Student: The target is subunit F of an archaeal A-type ATP synthase: MEISIIGERDFTLGFQLCGIKNIQNVEKSDYTNFNKVFTETIENSDIGIVVVNETYYQKMPIQIKKKLEKLVSPVVVALSDEDSAGGSDLRTLIKRSLGVDLWKE

The starting nanobody is: EVQLVESGGGLVKPGGSLRLSCAASGFTFSNYNMAWFRQAPGKEREFVSAINRGGSTEYADSVKGRFTISRDNAKNSLYLQMNSLRAEDTAVYYCAAGLVWVLNFGPDFWDVWGQGTLVTVSS

Predicted complex (target, then binder):
């Protein structure tokens, strides 16, 4: 089970530097492409966690947000810019808060 | 010690209103996302509403337009204003806190839970 980070380079860079491999960059304010990539990613059975910036979540179309309400897997996490600093802190936070360690491989 | 303590539950007639409060202690309240869940007798605990640390809110469809979640970081308190109450709103209401904003809103994603406060909507 894998973690995927979707967002602008400023959001994704810290995760990549902490060793996250599945990094999906979108151009600044390209919500159309973000929504497409996000939709494809949540349908990928190899992905257990998807991390997105809160701003992009807030601007998602209602039909995508409704999919999230019914979604059991993957777990979708929204972070602010402040929360995205330090990918190692994210692993600890997710493990403590969600009771799972998705990086053990 | 980390605690969440709910209050404000009680008996109310259909169409009535209640305001629930949740007092938090033992952690930095402003860093946490907060939620209300409820559990009716014989049913699983279900999501009611959530508010993240930045103030963005989400509501279950069944309560949207009738319930309003809010927080006061200065008072370490979470609130739920419940209007136009119906018999099906009868449940034990739980306050929950978590550091991670999980958009699937399942009960398993929250770190700290209160003891619950009973709301009964009955003629």
């Amino acid at each position: 089970m894998e973690i995927s980070i979707i967002g602008e380079r400023d959001f994704t860079l810290g995760f990549q530097l902490c060793g996250i491999k599945n990094i999906q960059n979108v151009e600044k304010s390209d919500y159309t492409n973000f929504n497409k990539v996000f939709t494809e990613t949540i349908e990928n059975s190899d992905i257990g966690i998807v991390v997105v910036n809160e701003t992009y979540y807030q601007k998602m179309p209602i039909q995508i947000k409704k999919k999230l309400e019914k979604l059991v897997s993957p777990v979708v996490v929204a972070l602010s810019d402040e929360d995205s600093a330090g990918g190692s802190d994210l692993r600890t936070l997710i493990k403590r808060s969600l009771g799972v360690d998705l990086w053990k491989e | 010690e980390v605690q969440l303590v709910e209050s404000g539950g009680g008996l109310v007639k259909p169409g009535g209103s209640l305001r629930l409060s949740c007092a938090a202690s033992g952690f930095t309240f402003s860093n946490y996302n907060m939620a209300w869940f409820r559990q009716a007798p014989g049913k699983e605990r279900e999501f009611v509403s959530a508010i993240n640390r930045g103030g963005s809110t989400e509501y279950a469809d069944s309560v949207k337009g009738r319930f309003t979640i809010s927080r006061d970081n200065a008072k370490n308190s979470l609130y739920l204003q419940m209007n136009s109450l119906r018999a099906e709103d009868t449940a034990v209401y739980y306050c929950a806190a978590g550091l991670v904003w999980v958009l699937n809103f399942g009960p398993d994603f929250w770190d700290v839970w209160g003891q619950g406060t009973l709301v009964t909507v009955s003629s």

Tutor: Every structure and outcome here reflects a computed view of the interface, not a laboratory measurement.

Student: Numbering sequentially along each chain, what does the binder replacement D111S do?

Tutor: Computed binding stays about level. D111, in CDR3, hydrogen-bonds to target S97 and rests against it. Serine has no lasting contact, while binder W101 gains packing against target A78. The bond to S97 appears dispensable, but the starting design stays.

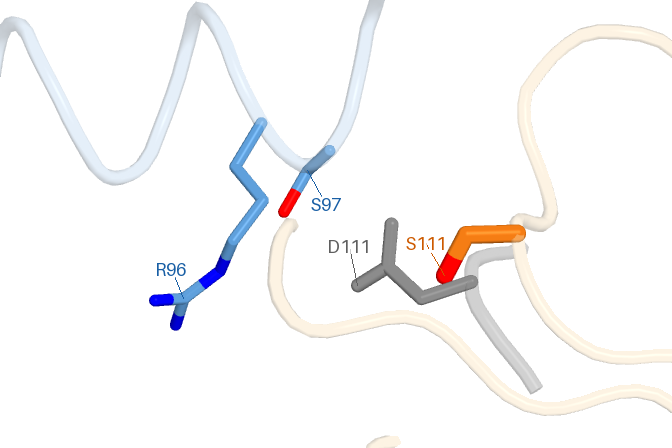
D111S near target R96 and S97, with the old side chain in gray, the new one in orange and target residues in blue. Each close-up shows one of several predicted models, with close polar atoms joined by dashes; the discussion ignores those that don't recur across predictions.

Student: And D111L?

Tutor: The predicted effect is negative. Leucine cannot make aspartate's side-chain hydrogen bond, and the binder has no reliable placement. Since serine loses that bond harmlessly, the likelier problem is a bulky nonpolar group at this spot.

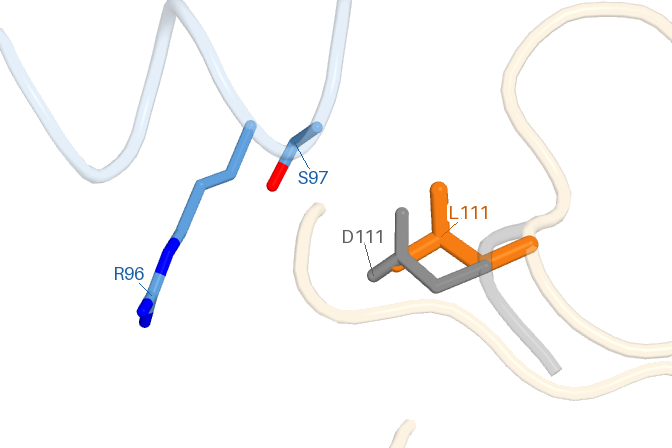
D111L beside target R96 and S97.

Student: What happens with N104V?

Tutor: Computed binding goes down sharply. N104, in CDR3, hydrogen-bonds to the target backbone at L71, P74 and V76 and lies against V75. With valine, the docking becomes uncertain. Its branched, nonpolar side chain probably leaves those backbone groups without a partner.

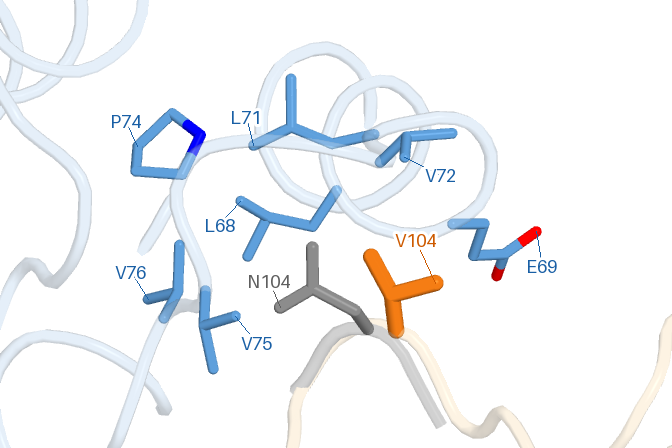
N104V laid onto the earlier pose, with target L71, P74, V75 and V76.

Student: How does N104S compare with the start?

Tutor: It comes out about even, so N104 stays. Serine gives up asparagine's contacts and hydrogen-bonds to target E54, with the binder in a different pose. A small polar residue may allow another arrangement, so the tie does not show that serine does the same job.

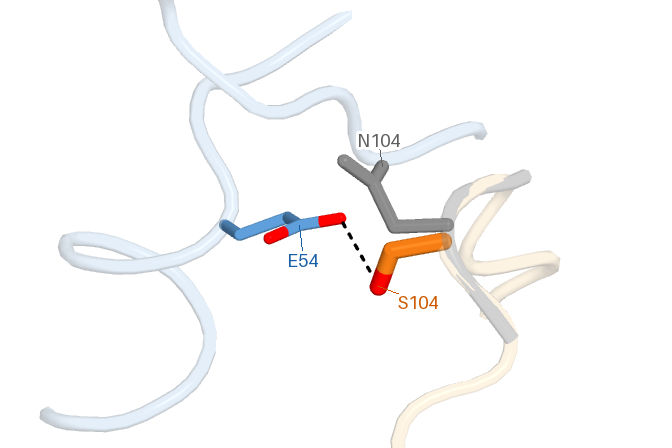
N104S and target E54, with the old binder laid onto the new pose.

Student: What about R53T, in CDR2?

Tutor: The predicted effect is neutral. R53 forms a salt bridge with target D83, whereas threonine finds no steady partner. The bridge seems to add little, perhaps because pairing charges means giving up some of their contact with water. R53 is retained.

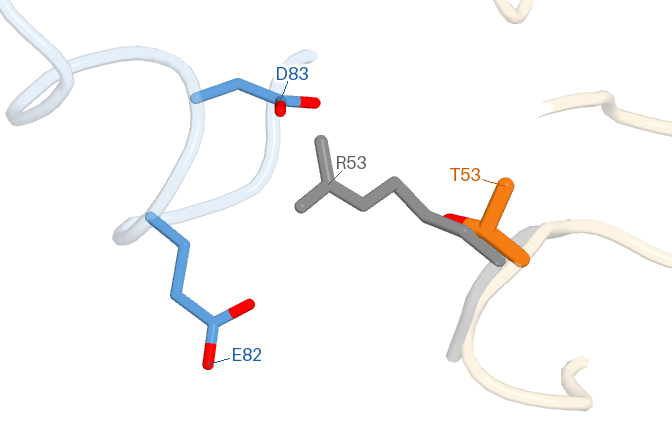
R53T with target E82 and D83.

Student: And next door, N52H?

Tutor: That is computed to be unfavorable. N52 hydrogen-bonds to target E54, and the histidine variant has no dependable pose. Histidine can form hydrogen bonds too, but its larger ring may not fit where the amide does.

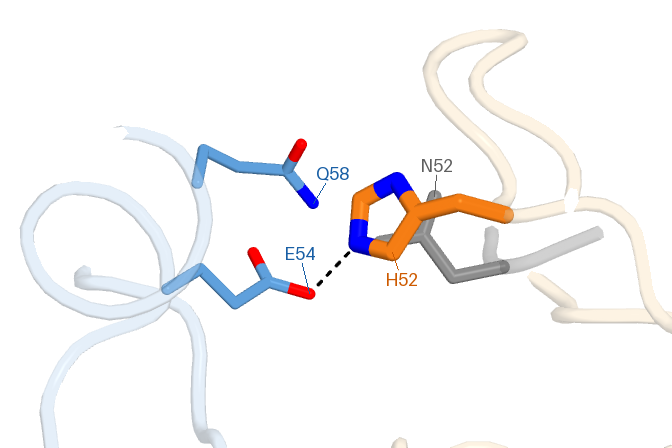
N52H near target E54 and Q58.

Student: What does S56R do?

Tutor: Computed binding goes down. S56, also in CDR2, is another hydrogen-bond partner of target E54. Arginine might seem a match for that acid, yet the binder's placement becomes unclear. I would infer that the long side chain is hard to accommodate.

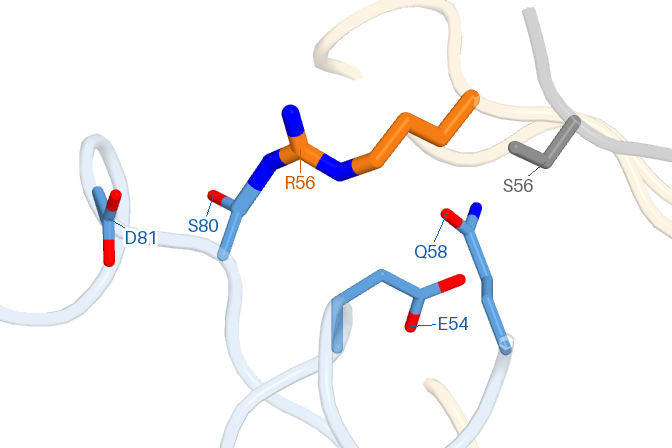
S56R with target E54, Q58, S80 and D81.

Student: Back in CDR3, how does V100L fare?

Tutor: The predicted effect is positive, and this becomes the best design so far. Valine touches target V77, L93 and S97. Leucine lets go of V77, keeps L93 and S97, and adds I94 and L98. Its extra reach seems to cover the largely nonpolar face of that target helix better.

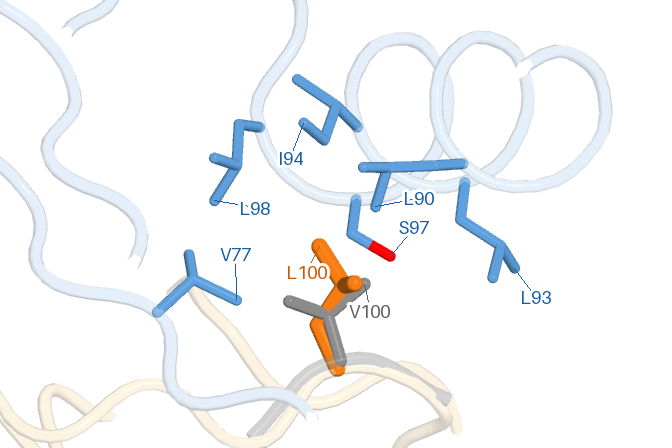
V100L among target V77, L93, I94, S97 and L98.

Student: With L100 in place, what about L103G?

Tutor: It is computed to be strongly unfavorable. Binder L103 nestles among target Y57, L68, V76 and A78, and its backbone hydrogen-bonds to that of V76. Glycine yields no trustworthy pose. It removes the nonpolar side chain and adds flexibility, which may also loosen the backbone pairing.

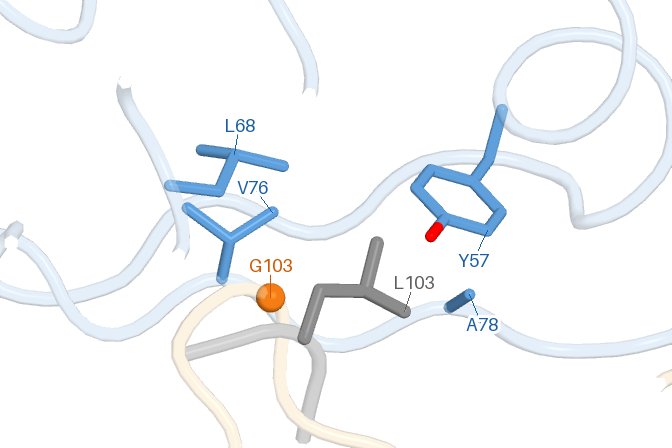
L103G laid onto the earlier pose, with target Y57, L68, V76 and A78.

Student: And L103K?

Tutor: Computed binding drops steeply, and no clear docking takes the place of leucine's contacts. Lysine has length, but it would bring a charge into a mostly nonpolar patch, which is probably costly. L103 stays.

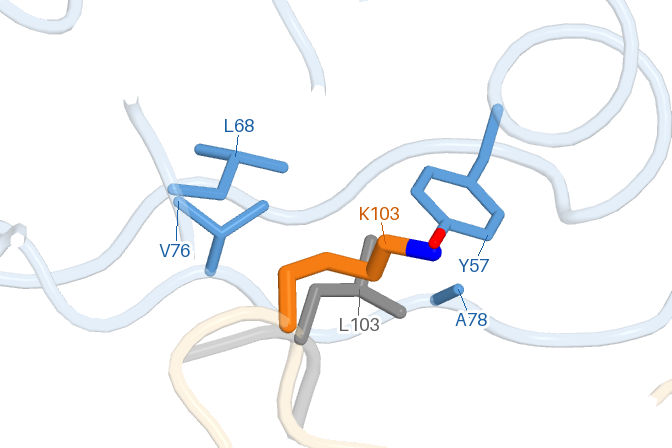
L103K overlaid on the earlier pose, near target Y57, L68, V76 and A78.

Student: What comes of F109Y?

Tutor: The predicted effect is strongly negative. F109, in CDR3, sits against target V75 and L98, while the tyrosine variant cannot be placed with confidence. The only addition is a hydroxyl, which suggests that this greasy spot lacks the room or a polar partner for it.

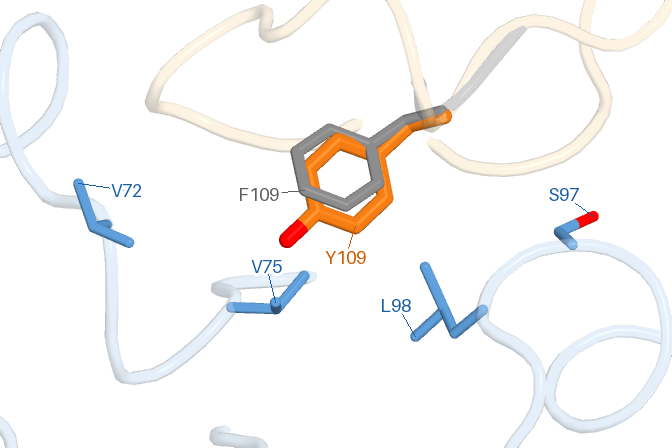
F109Y laid onto the earlier pose, with target V72, V75, S97 and L98.

Student: How about Y59K, in CDR2?

Tutor: Computed binding is essentially unchanged, and the replacement is not kept. Either residue only grazes target E69, so lysine gains no firm charge pair. Elsewhere, a salt bridge between binder framework residue D61 and target K66 is lost, with no evident net cost.

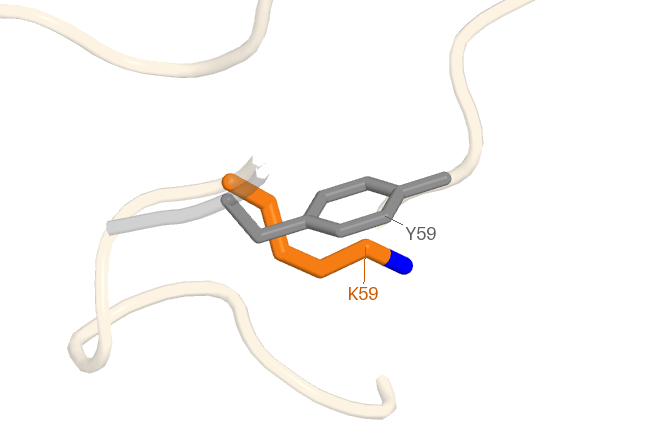
Y59K, with no target residue close enough to be drawn.

Student: What does W101Y do?

Tutor: Computed binding goes up, making this the best design so far. Both residues pair with target A78 backbone to backbone, so the local contact does not explain the gain. Binder E58 acquires a salt bridge with target K65, and it is possible that the smaller ring lets the binder settle a little differently.

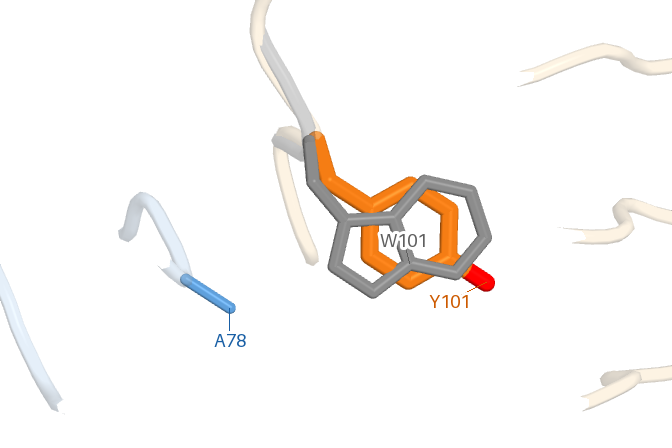
W101Y beside target A78.

Student: On top of V100L+W101Y, what about L103V?

Tutor: It is computed to be favorable and is carried forward. Valine keeps the backbone bond to target V76 and the packing against Y57 and V76, but no longer reaches L68 or A78. Lost contacts alone cannot explain a gain. Valine is compact and favors an extended backbone, so it may suit the pairing with the target strand.

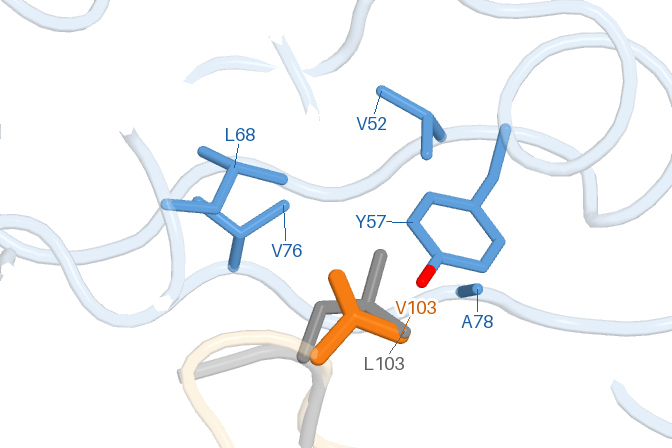
L103V among target V52, Y57, L68, V76 and A78.

Student: And Y101K?

Tutor: The predicted effect is negative, and large. Tyrosine's backbone bonds to target A78, but with lysine the whole pose is in doubt. Lysine has the same backbone groups, so the side chain evidently matters. An aromatic ring may support the loop's shape, or a positive charge may be unwelcome.

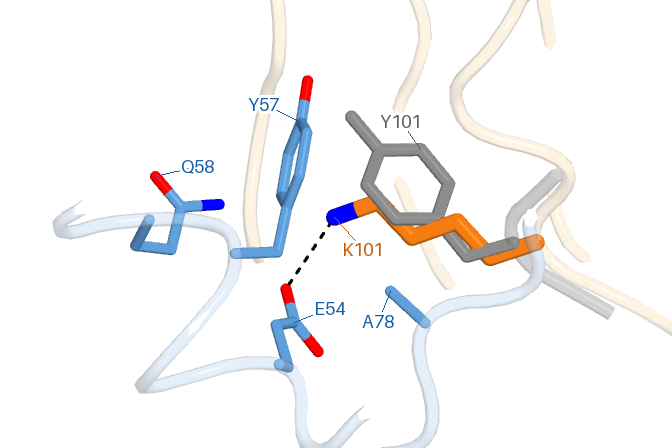
Y101K with target E54, Y57, Q58 and A78.

Student: How does V102I turn out?

Tutor: There is little predicted change, so V102 stays. Both side chains lean on target V75. Binder S56 gains packing with target Q58, while binder L100 loses it with target L98. The extra carbon seems to redistribute contacts without a net benefit.

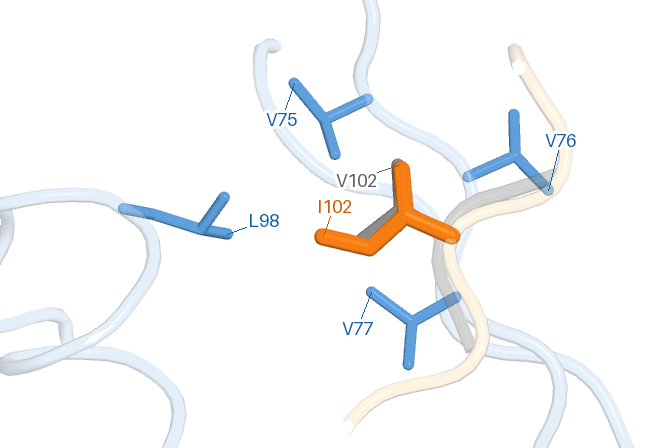
V102I near target V75, V76, V77 and L98.

Student: What about S56A?

Tutor: It is computed to be neutral, and serine is kept. In the best design so far, S56 hydrogen-bonds to target Q58, whereas alanine just brushes E54 and Q58. Taken with the arginine variant, this suggests that small size matters more here than the hydrogen bond.

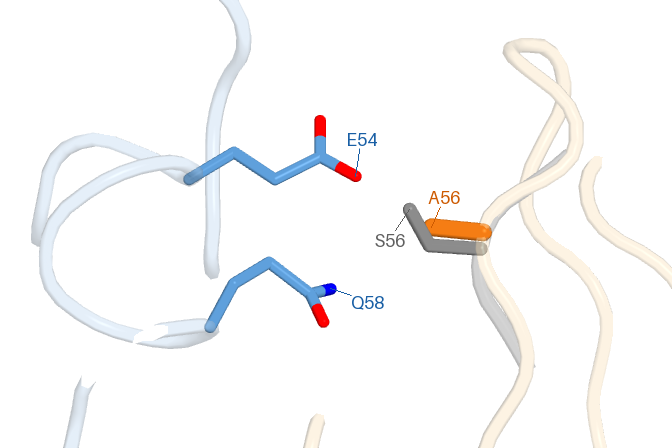
S56A beside target E54 and Q58.

Student: What happens with V103I?

Tutor: Computed binding goes down. Isoleucine keeps valine's contacts with target Y57 and V76, backbone bond included, and also reaches L68, so the contacts show no obvious fault. It branches near the backbone as valine does, so strand preference is not enough. With leucine also behind valine, a tight size limit seems likelier.

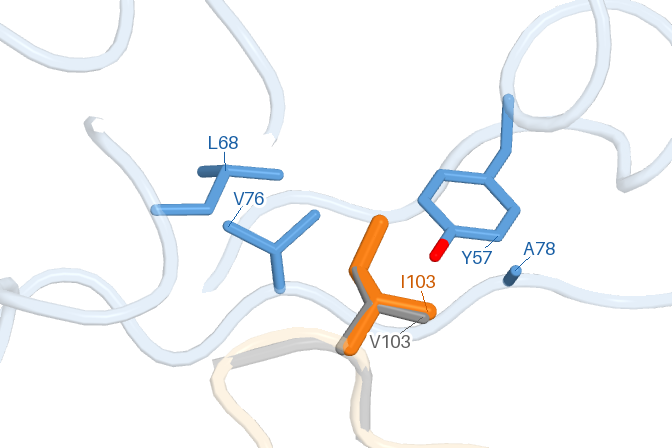
V103I among target Y57, L68, V76 and A78.

Student: And F109I?

Tutor: That is computed to be very unfavorable. Phenylalanine's contacts with target V75 and L98 vanish, and isoleucine holds no stable contact of its own. The pose shifts, and binder L100 also loses target L98. Given the tyrosine result, this position seems to need both the reach of a ring and a nonpolar tip.

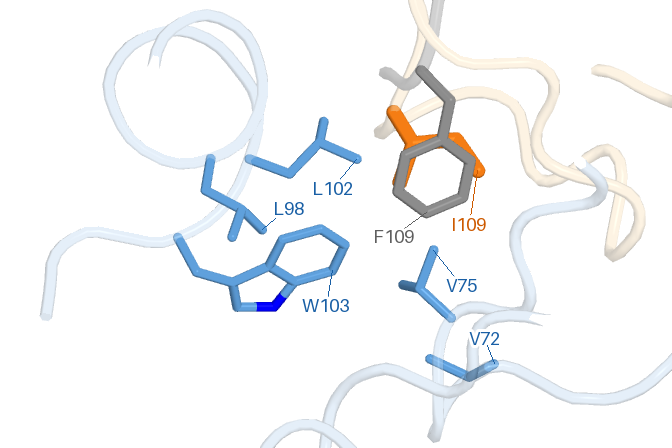
F109I with target residues V72, V75, L98, L102 and W103.

Student: Which design comes out best overall?

Tutor: V100L+W101Y+L103V, whose computed binding is far above that of the start: EVQLVESGGGLVKPGGSLRLSCAASGFTFSNYNMAWFRQAPGKEREFVSAINRGGSTEYADSVKGRFTISRDNAKNSLYLQMNSLRAEDTAVYYCAAGLLYVVNFGPDFWDVWGQGTLVTVSS

Its interface is predicted with confidence. CDR3 runs along the target strand from V75 to A78 and covers the helix face from L93 to L98. CDR2 adds polar contacts, and framework residues F47 and D61 meet target E69 and K66, respectively.

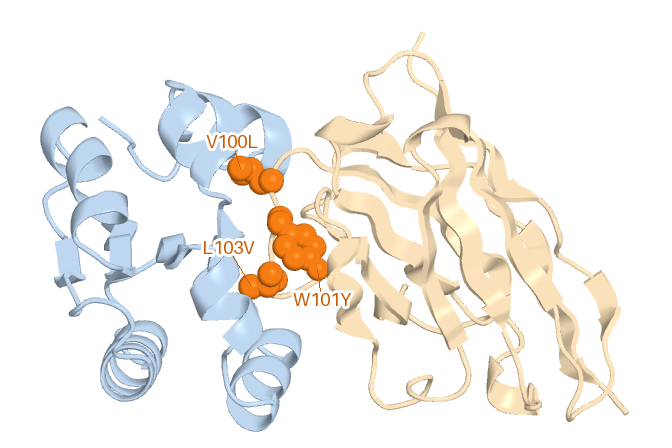
The whole final complex, with the target in pale blue, the binder in pale orange and the side chains of V100L+W101Y+L103V as orange spheres.

Student: So what does this target want from a binder?

Tutor: The predictions favor a CDR3 that pairs its backbone with target A78 and V76 through binder positions 101 and 103, surrounded by well-sized nonpolar side chains. On the binder, that means leucine at 100 to reach the helix, tyrosine at 101, valine or isoleucine at 102, compact valine at 103 and phenylalanine at 109. Asparagine at 104 ties this pose to the target backbone. In CDR2, they favor N52 facing target E54 and a small residue at 56, while the polar contacts of binder R53 and D111 appear optional.

They argue against lysine at binder positions 101 or 103, glycine or a side chain larger than valine at 103, valine at 104, tyrosine or isoleucine at 109, and bulkier replacements at 52, 56 and 111.